# A nanobody against a 3-hydroxyisobutyrate dehydrogenase-like NAD-binding domain

Target, from leotiomyceta: MGRKILRVGPEPYQVLLLKTTSNFLMAGLMELVAEAHVLAEKTGLGSAPLEELLKENFGPVIYTDSIRMTTGVYAPPIGEKPWSEVGLAIKDVGHDVEMAEQCGCSLPAGELALRHLKQAKLWGDKEGRSLDSTSVYGIVREEAGLDFETDLVKEKCRSRKD

Starting nanobody: QVQLVESGGGLAKPGGSLRLSCVATGTINLIIIMGWYRQAPGKDRELVAEILYSGGTNYADSVKGRFTISRDDAKNAVYLQMSDLKSEDTAVYYCNILQLTPGGSFGGYDNYWGQGTRVTVSS

The site combined a helical face of the target, including Lys55, Tyr63 and Thr64, with a loop bearing Trp83. All three binder CDRs reached it. Every structure and change in binding described here was computed, not measured.

Numbering is sequential along each chain. Mutated residues are the binder's, and their contact partners are the target's. Each round was compared with the parent, the best design up to then.

## Round 1: Leu30Arg and Tyr53His

In CDR1, Leu30 grazed Ile67 and Trp83; in CDR2, Tyr53 rested on Thr71. For this binder, the pair was predicted to help binding, and it became the parent. His53 kept that contact, while Arg30 lay against Trp83 and hydrogen-bonded to Thr71, perhaps outweighing its nearness to positive Lys156.

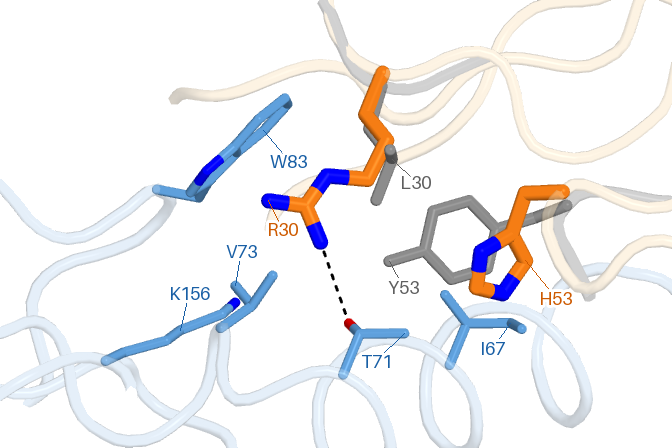
Leu30Arg and Tyr53His near Thr71 and Trp83, with old side chains gray, new ones orange and target residues blue. Here and below, any dashes link polar atoms that lie close in one sampled model; only those that persist from model to model count as bonds in the text.

## Round 2: Pro102Trp and Gly104Lys

In CDR3, Pro102 touched Trp83, and Gly104 skimmed Ser84, Glu85 and Leu88. At first look, the mutations seemed to hurt predicted binding. The binder shifted, and Trp102 found no steady partner, though Lys104's backbone bonded to Ser84. Losing proline and glycine may have reshaped the loop.

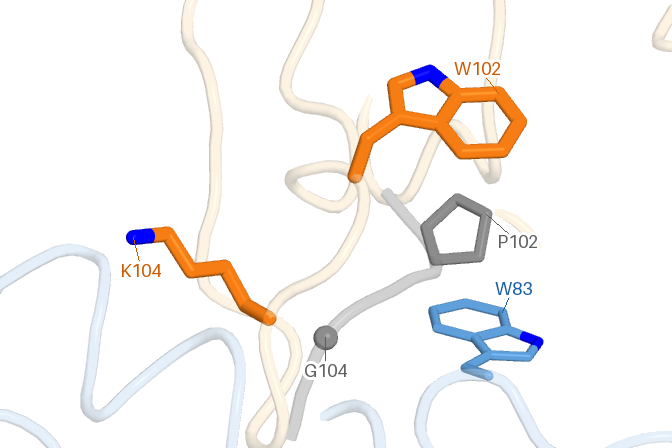
Pro102Trp and Gly104Lys beside Trp83.

## Round 3: Glu50Trp and Tyr109Ile

Glu50 in CDR2 formed a salt bridge with Lys55; Tyr109 in CDR3 covered Pro60, Val61 and Thr64. As for this pair, the modelled binder ended up binding far worse. It could not be placed reliably, so either lost interaction might have been responsible.

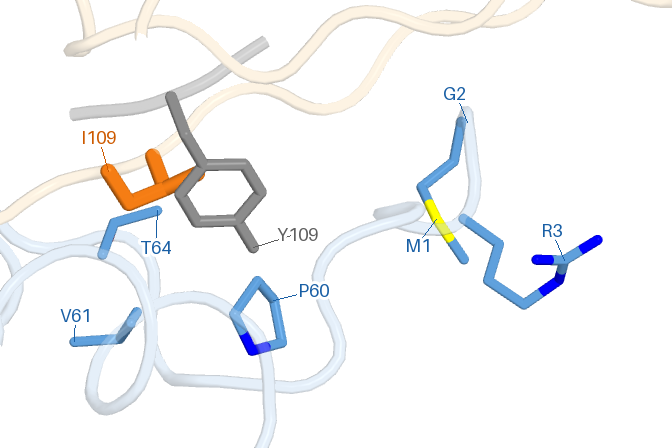
Tyr109Ile with Pro60, Val61 and Thr64.

## Round 4: Arg30Ala, Leu100Asn and Thr101Asn

Arg30 bonded to Thr71; in CDR3, Leu100 touched Thr64 and Trp83, and Thr101 brushed Trp83. The sequence containing these mutations was predicted to bind more loosely. In a shifted pose, Asn100 bonded to Trp83's backbone, apparently too little to replace the lost Thr71 bond and leucine packing.

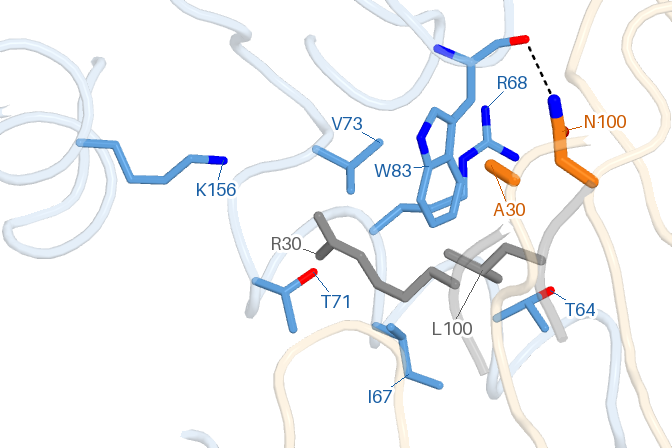
Arg30Ala and Leu100Asn near Thr64, Thr71 and Trp83.

## Round 5: Ile33Asp and Ser54Asn

Ile33 in CDR1 lay against Lys55 and Tyr63; Ser54 in CDR2 had no steady partner. Here the pair helped predicted binding and was carried forward. Asp33 formed a salt bridge with Lys55 and a hydrogen bond with Tyr63, a plausible source of the gain. Asn54 stayed free, while the binder's His53 bonded to Glu51.

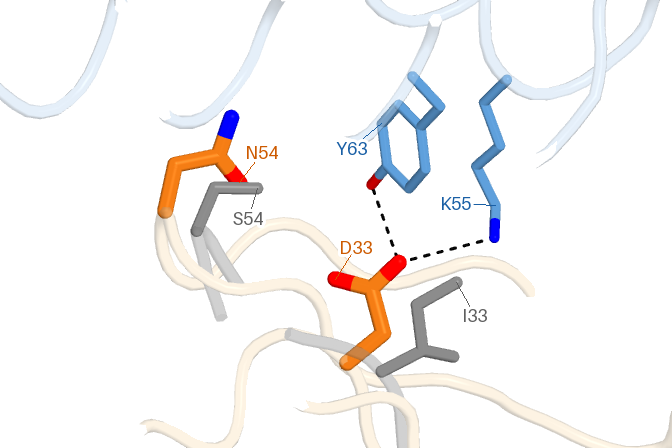
Ile33Asp and Ser54Asn with Lys55 and Tyr63.

## Round 6: Asp33Met and Ser105Leu

Asp33 held Lys55 and Tyr63; Ser105 in CDR3 hydrogen-bonded to Leu88, Asp92 and Ser133. On inspection, the mutations seemed to hurt modelled binding severely. The pose moved, leaving Met33 unengaged and Leu105 just reaching Asn23, probably because neither side chain could supply the former polar bonds.

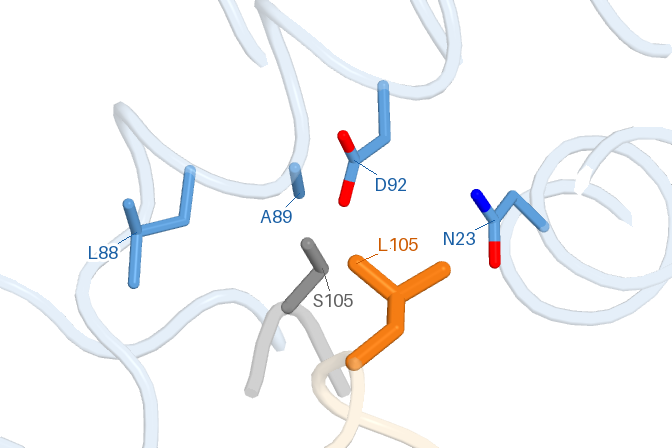
Ser105Leu near Asn23, Leu88 and Asp92.

## Round 7: Arg30Leu and Asp33Ile

Arg30 leaned on Trp83, and Asp33 paired with Lys55 and Tyr63. With both reverted, the binder ended up binding worse in the prediction. Packing against Trp83 and Tyr63 survived, but Asp33's polar bonds and His53's bond to Glu51 vanished, suggesting that this pose relied on them.

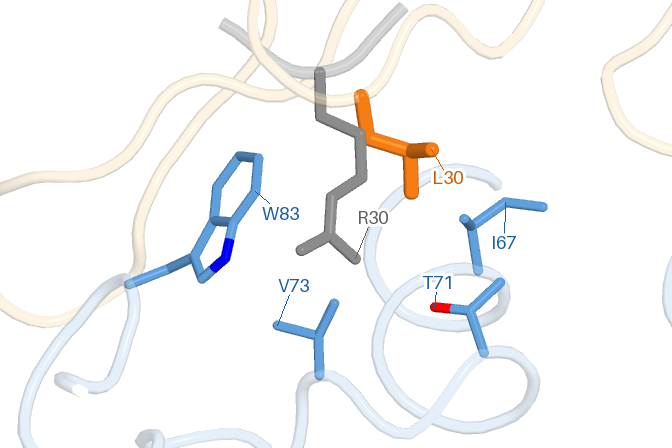
Arg30Leu near Thr71 and Trp83.

## Round 8: Gly56Arg and Leu98Phe

Gly56 in CDR2 had no lasting contact; Leu98 in CDR3 touched Tyr63. The sequence containing both mutations bound with about the same computed tightness, and the parent stayed. Arg56 paired with Glu52, and Phe98 spread over Pro60, Tyr63 and Thr64. The contacts did not explain the lack of gain.

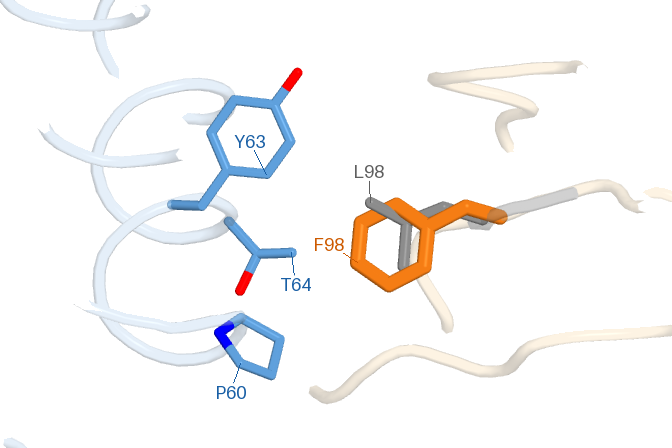
Leu98Phe with Pro60, Tyr63 and Thr64.

## Round 9: Asp33Ile and Leu98Phe

Asp33 bridged to Lys55, and both it and Leu98 touched Tyr63. For this binder, the pair was roughly neutral for predicted binding and was not kept. The pose shifted: Ile33 met Tyr63 and Ile67, Phe98 covered Pro60, Val61 and Thr64, and the binder's Glu50 bonded to Tyr63. These gains may have balanced the lost salt bridge.

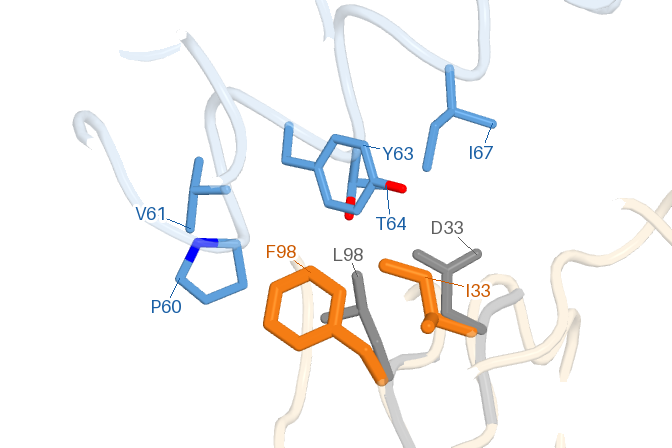
Asp33Ile and Leu98Phe near Pro60, Tyr63 and Ile67, with the old binder laid onto the new pose.

## Round 10: Asp33Ile, Gly56Arg and Leu98Phe

Again, Asp33 held Lys55 and Tyr63, Leu98 touched Tyr63, and Gly56 was free. Together, the mutations seemed to help predicted binding, and they defined the new parent. The pose shifted as in round 9, and Arg56, the only difference from that design, formed a salt bridge with Glu51. Arginine evidently paid in this setting, having brought no net gain alongside Asp33 in round 8.

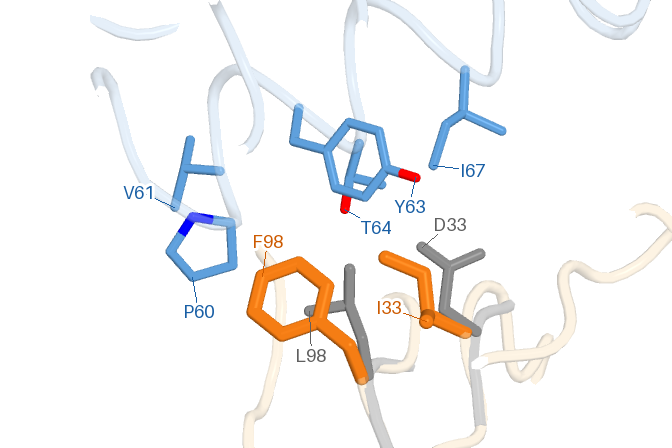
Asp33Ile and Leu98Phe near Val61, Thr64 and Ile67, with the old binder laid onto the new pose.

## Round 11: Phe98Gly and Leu100Pro

Phe98 covered Pro60, Val61 and Thr64; Leu100 touched Trp83. As for these mutations, the modelled binder ended up binding far worse. Pro100 still reached Trp83, but Gly98 left its patch bare. Lost nonpolar burial and an altered loop backbone were both plausible causes.

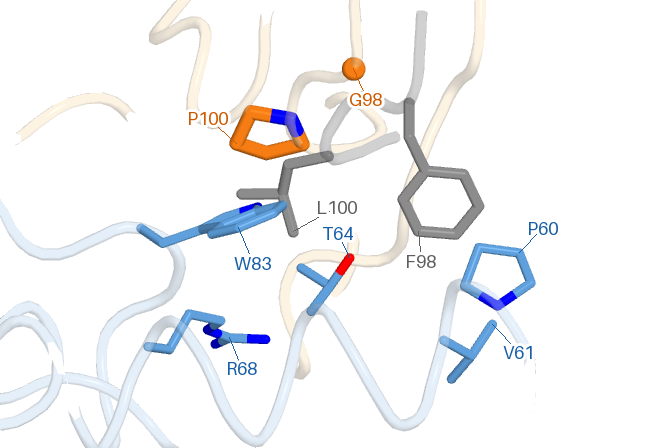
Phe98Gly and Leu100Pro near Pro60, Val61 and Trp83.

## Round 12: Arg56Ser, Phe98His and Leu100Pro

Arg56 paired with Glu51, Phe98 covered the Pro60 patch, and Leu100 met Trp83. This sequence was predicted to bind far more loosely. Ser56 and Pro100 lost their partners; His98 touched Pro60 and bonded to Thr64 but missed Val61. The losses probably added up.

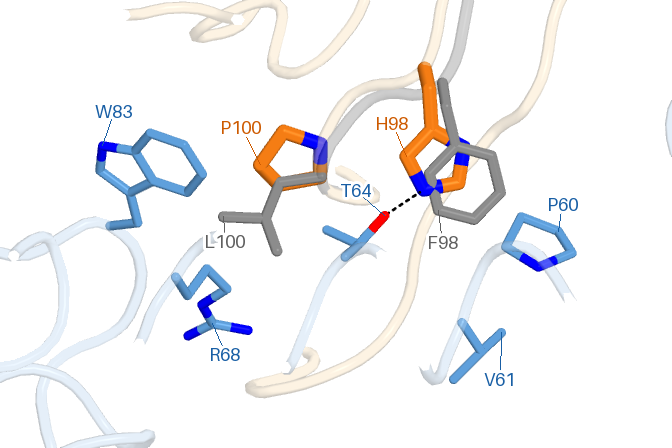
Phe98His and Leu100Pro near Pro60, Thr64 and Trp83.

## Round 13: Ser105Ile and Tyr109Thr

Ser105 now only skimmed Lys19 and Asp92, whereas Tyr109 lay against Met26, Val61, Thr64 and Arg68 and hydrogen-bonded to Asp65 and Arg68. For this binder, the pair hindered computed binding. Ile105 remained peripheral, and Thr109 reached only Thor64's position on the helix, probably being too short to span tyrosine's site.

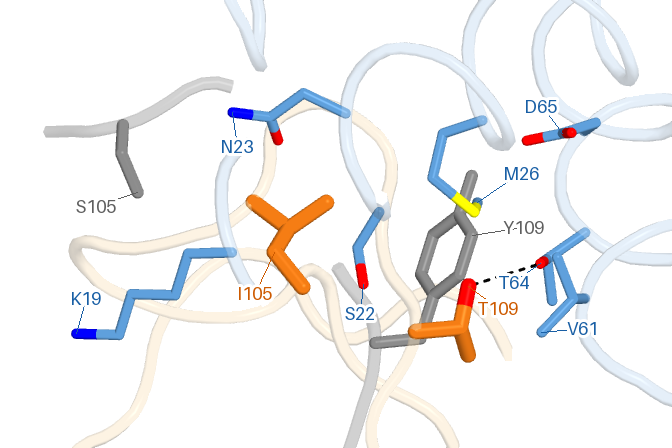
Ser105Ile and Tyr109Thr near Lys19, Met26 and Thr64.

## Round 14: His53Trp and Tyr109Arg

His53 bonded to Thr71 and touched Trp83; Tyr109 stretched from Met26 to Asp65 and Arg68. On review, the mutations seemed to hurt predicted binding. Trp53 gained Ile67 and Val73 but lost the hydrogen bond. Arg109 paired with Asp65, yet gave up the ring's packing and sat near Arg68, where repulsion was likely.

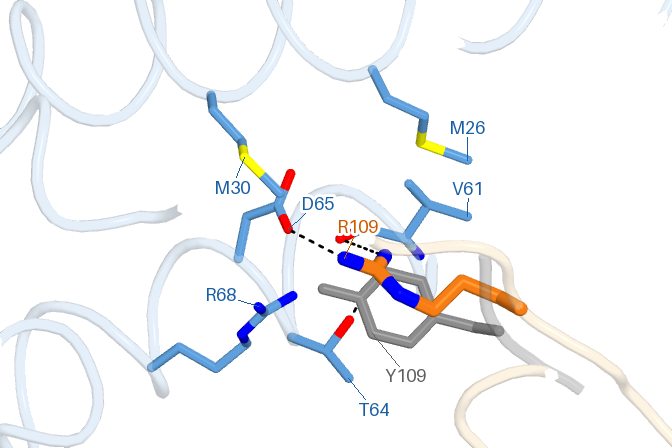
Tyr109Arg with Met26, Asp65 and Arg68.

## Round 15: Arg30Ser and Glu50Phe

Arg30 rested on Trp83, while Glu50 bonded to Lys55 and Tyr63. With this pair, the binder ended up binding far worse in the model. No dependable placement emerged, as in round 3. Both rounds put an aromatic ring at position 50, implicating the lost carboxylate without isolating it.

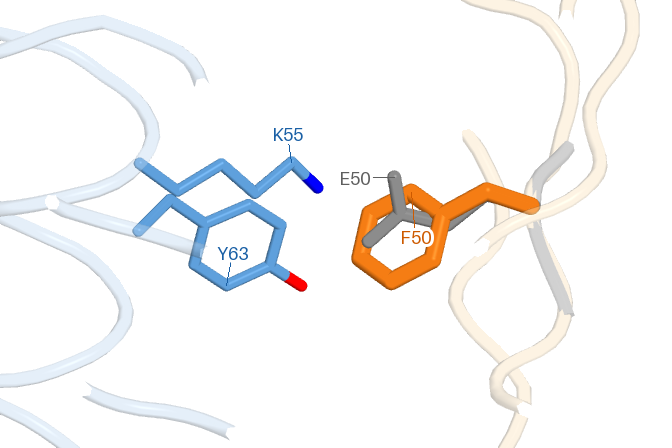
Glu50Phe near Lys55 and Tyr63, with the variant laid onto the earlier design's pose.

## Round 16: Arg30Ile and Phe98Leu

Arg30 touched Trp83, and Phe98 covered Pro60, Val61 and Thr64. The sequence containing both mutations was expected to bind far more loosely. Ile30 kept Trp83, but Leu98 only grazed Thr64, and the pose slipped, breaking Glu50's bond to Tyr63. The ring may have steadied the parent's pose.

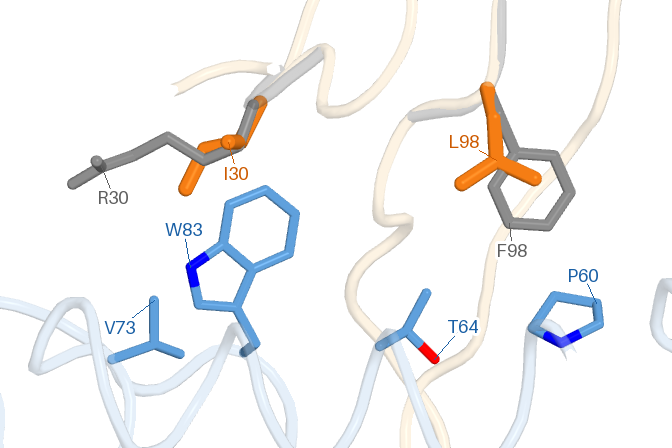
Arg30Ile and Phe98Leu near Pro60, Thr64 and Trp83, with the old binder laid onto the new pose.

## Round 17: Arg30Leu and Phe98Leu

Arg30 again began on Trp83, and Phe98 on the Pro60 patch. For this binder, the pair greatly hindered predicted binding. Leu30 retained Trp83, Leu98 scarcely reached Pro60 and Thr64, and the pose moved. This again pointed to the ring, although arginine was also lost both times.

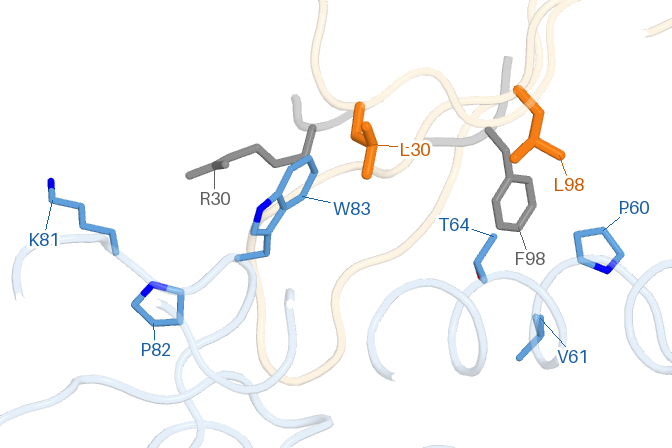
Arg30Leu and Phe98Leu near Pro60, Thr64 and Trp83.

## What the target wants

The best design came from round 10 and carried Leu30Arg, Tyr53His, Ser54Asn, Gly56Arg and Leu98Phe, with isoleucine restored at position 33. It was predicted to bind far better than the start, with a confidently modelled interface.

Final sequence: QVQLVESGGGLAKPGGSLRLSCVATGTINRIIIMGWYRQAPGKDRELVAEILHNGRTNYADSVKGRFTISRDDAKNAVYLQMSDLKSEDTAVYYCNIFQLTPGGSFGGYDNYWGQGTRVTVSS

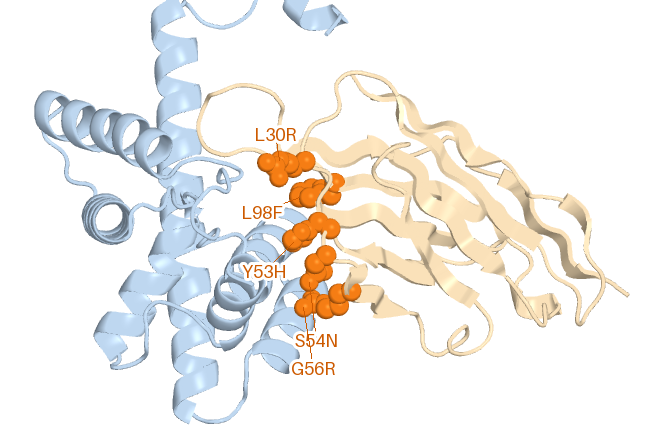
The final complex, with the target pale blue, the binder pale orange and side chains differing from the start as orange spheres.

The predictions favored aromatic CDR3 side chains on the target's helices: Phe98 over Pro60, Val61 and Thr64, and Tyr109 combining packing with hydrogen bonds to Asp65 and Arg68. The binder's Phe106, never mutated, nestled among Met26, Met30 and Ala89. In CDR2, the predictions favored complementary polar groups: Glu50 for Lys55 and Tyr63, Arg56 for Glu51, and His53 for Thr71. The binder's Arg30, Ile32 and Leu100 rested on the target's Trp83. Position 33 depended on pose, taking aspartate beside Lys55 in the earlier one and isoleucine against Tyr63 and Ile67 in the final one.

The predictions disfavored designs that shrank Phe98, replaced Tyr109, or put an aromatic ring at position 50 or proline at position 100, though each of these changes was tested only alongside others.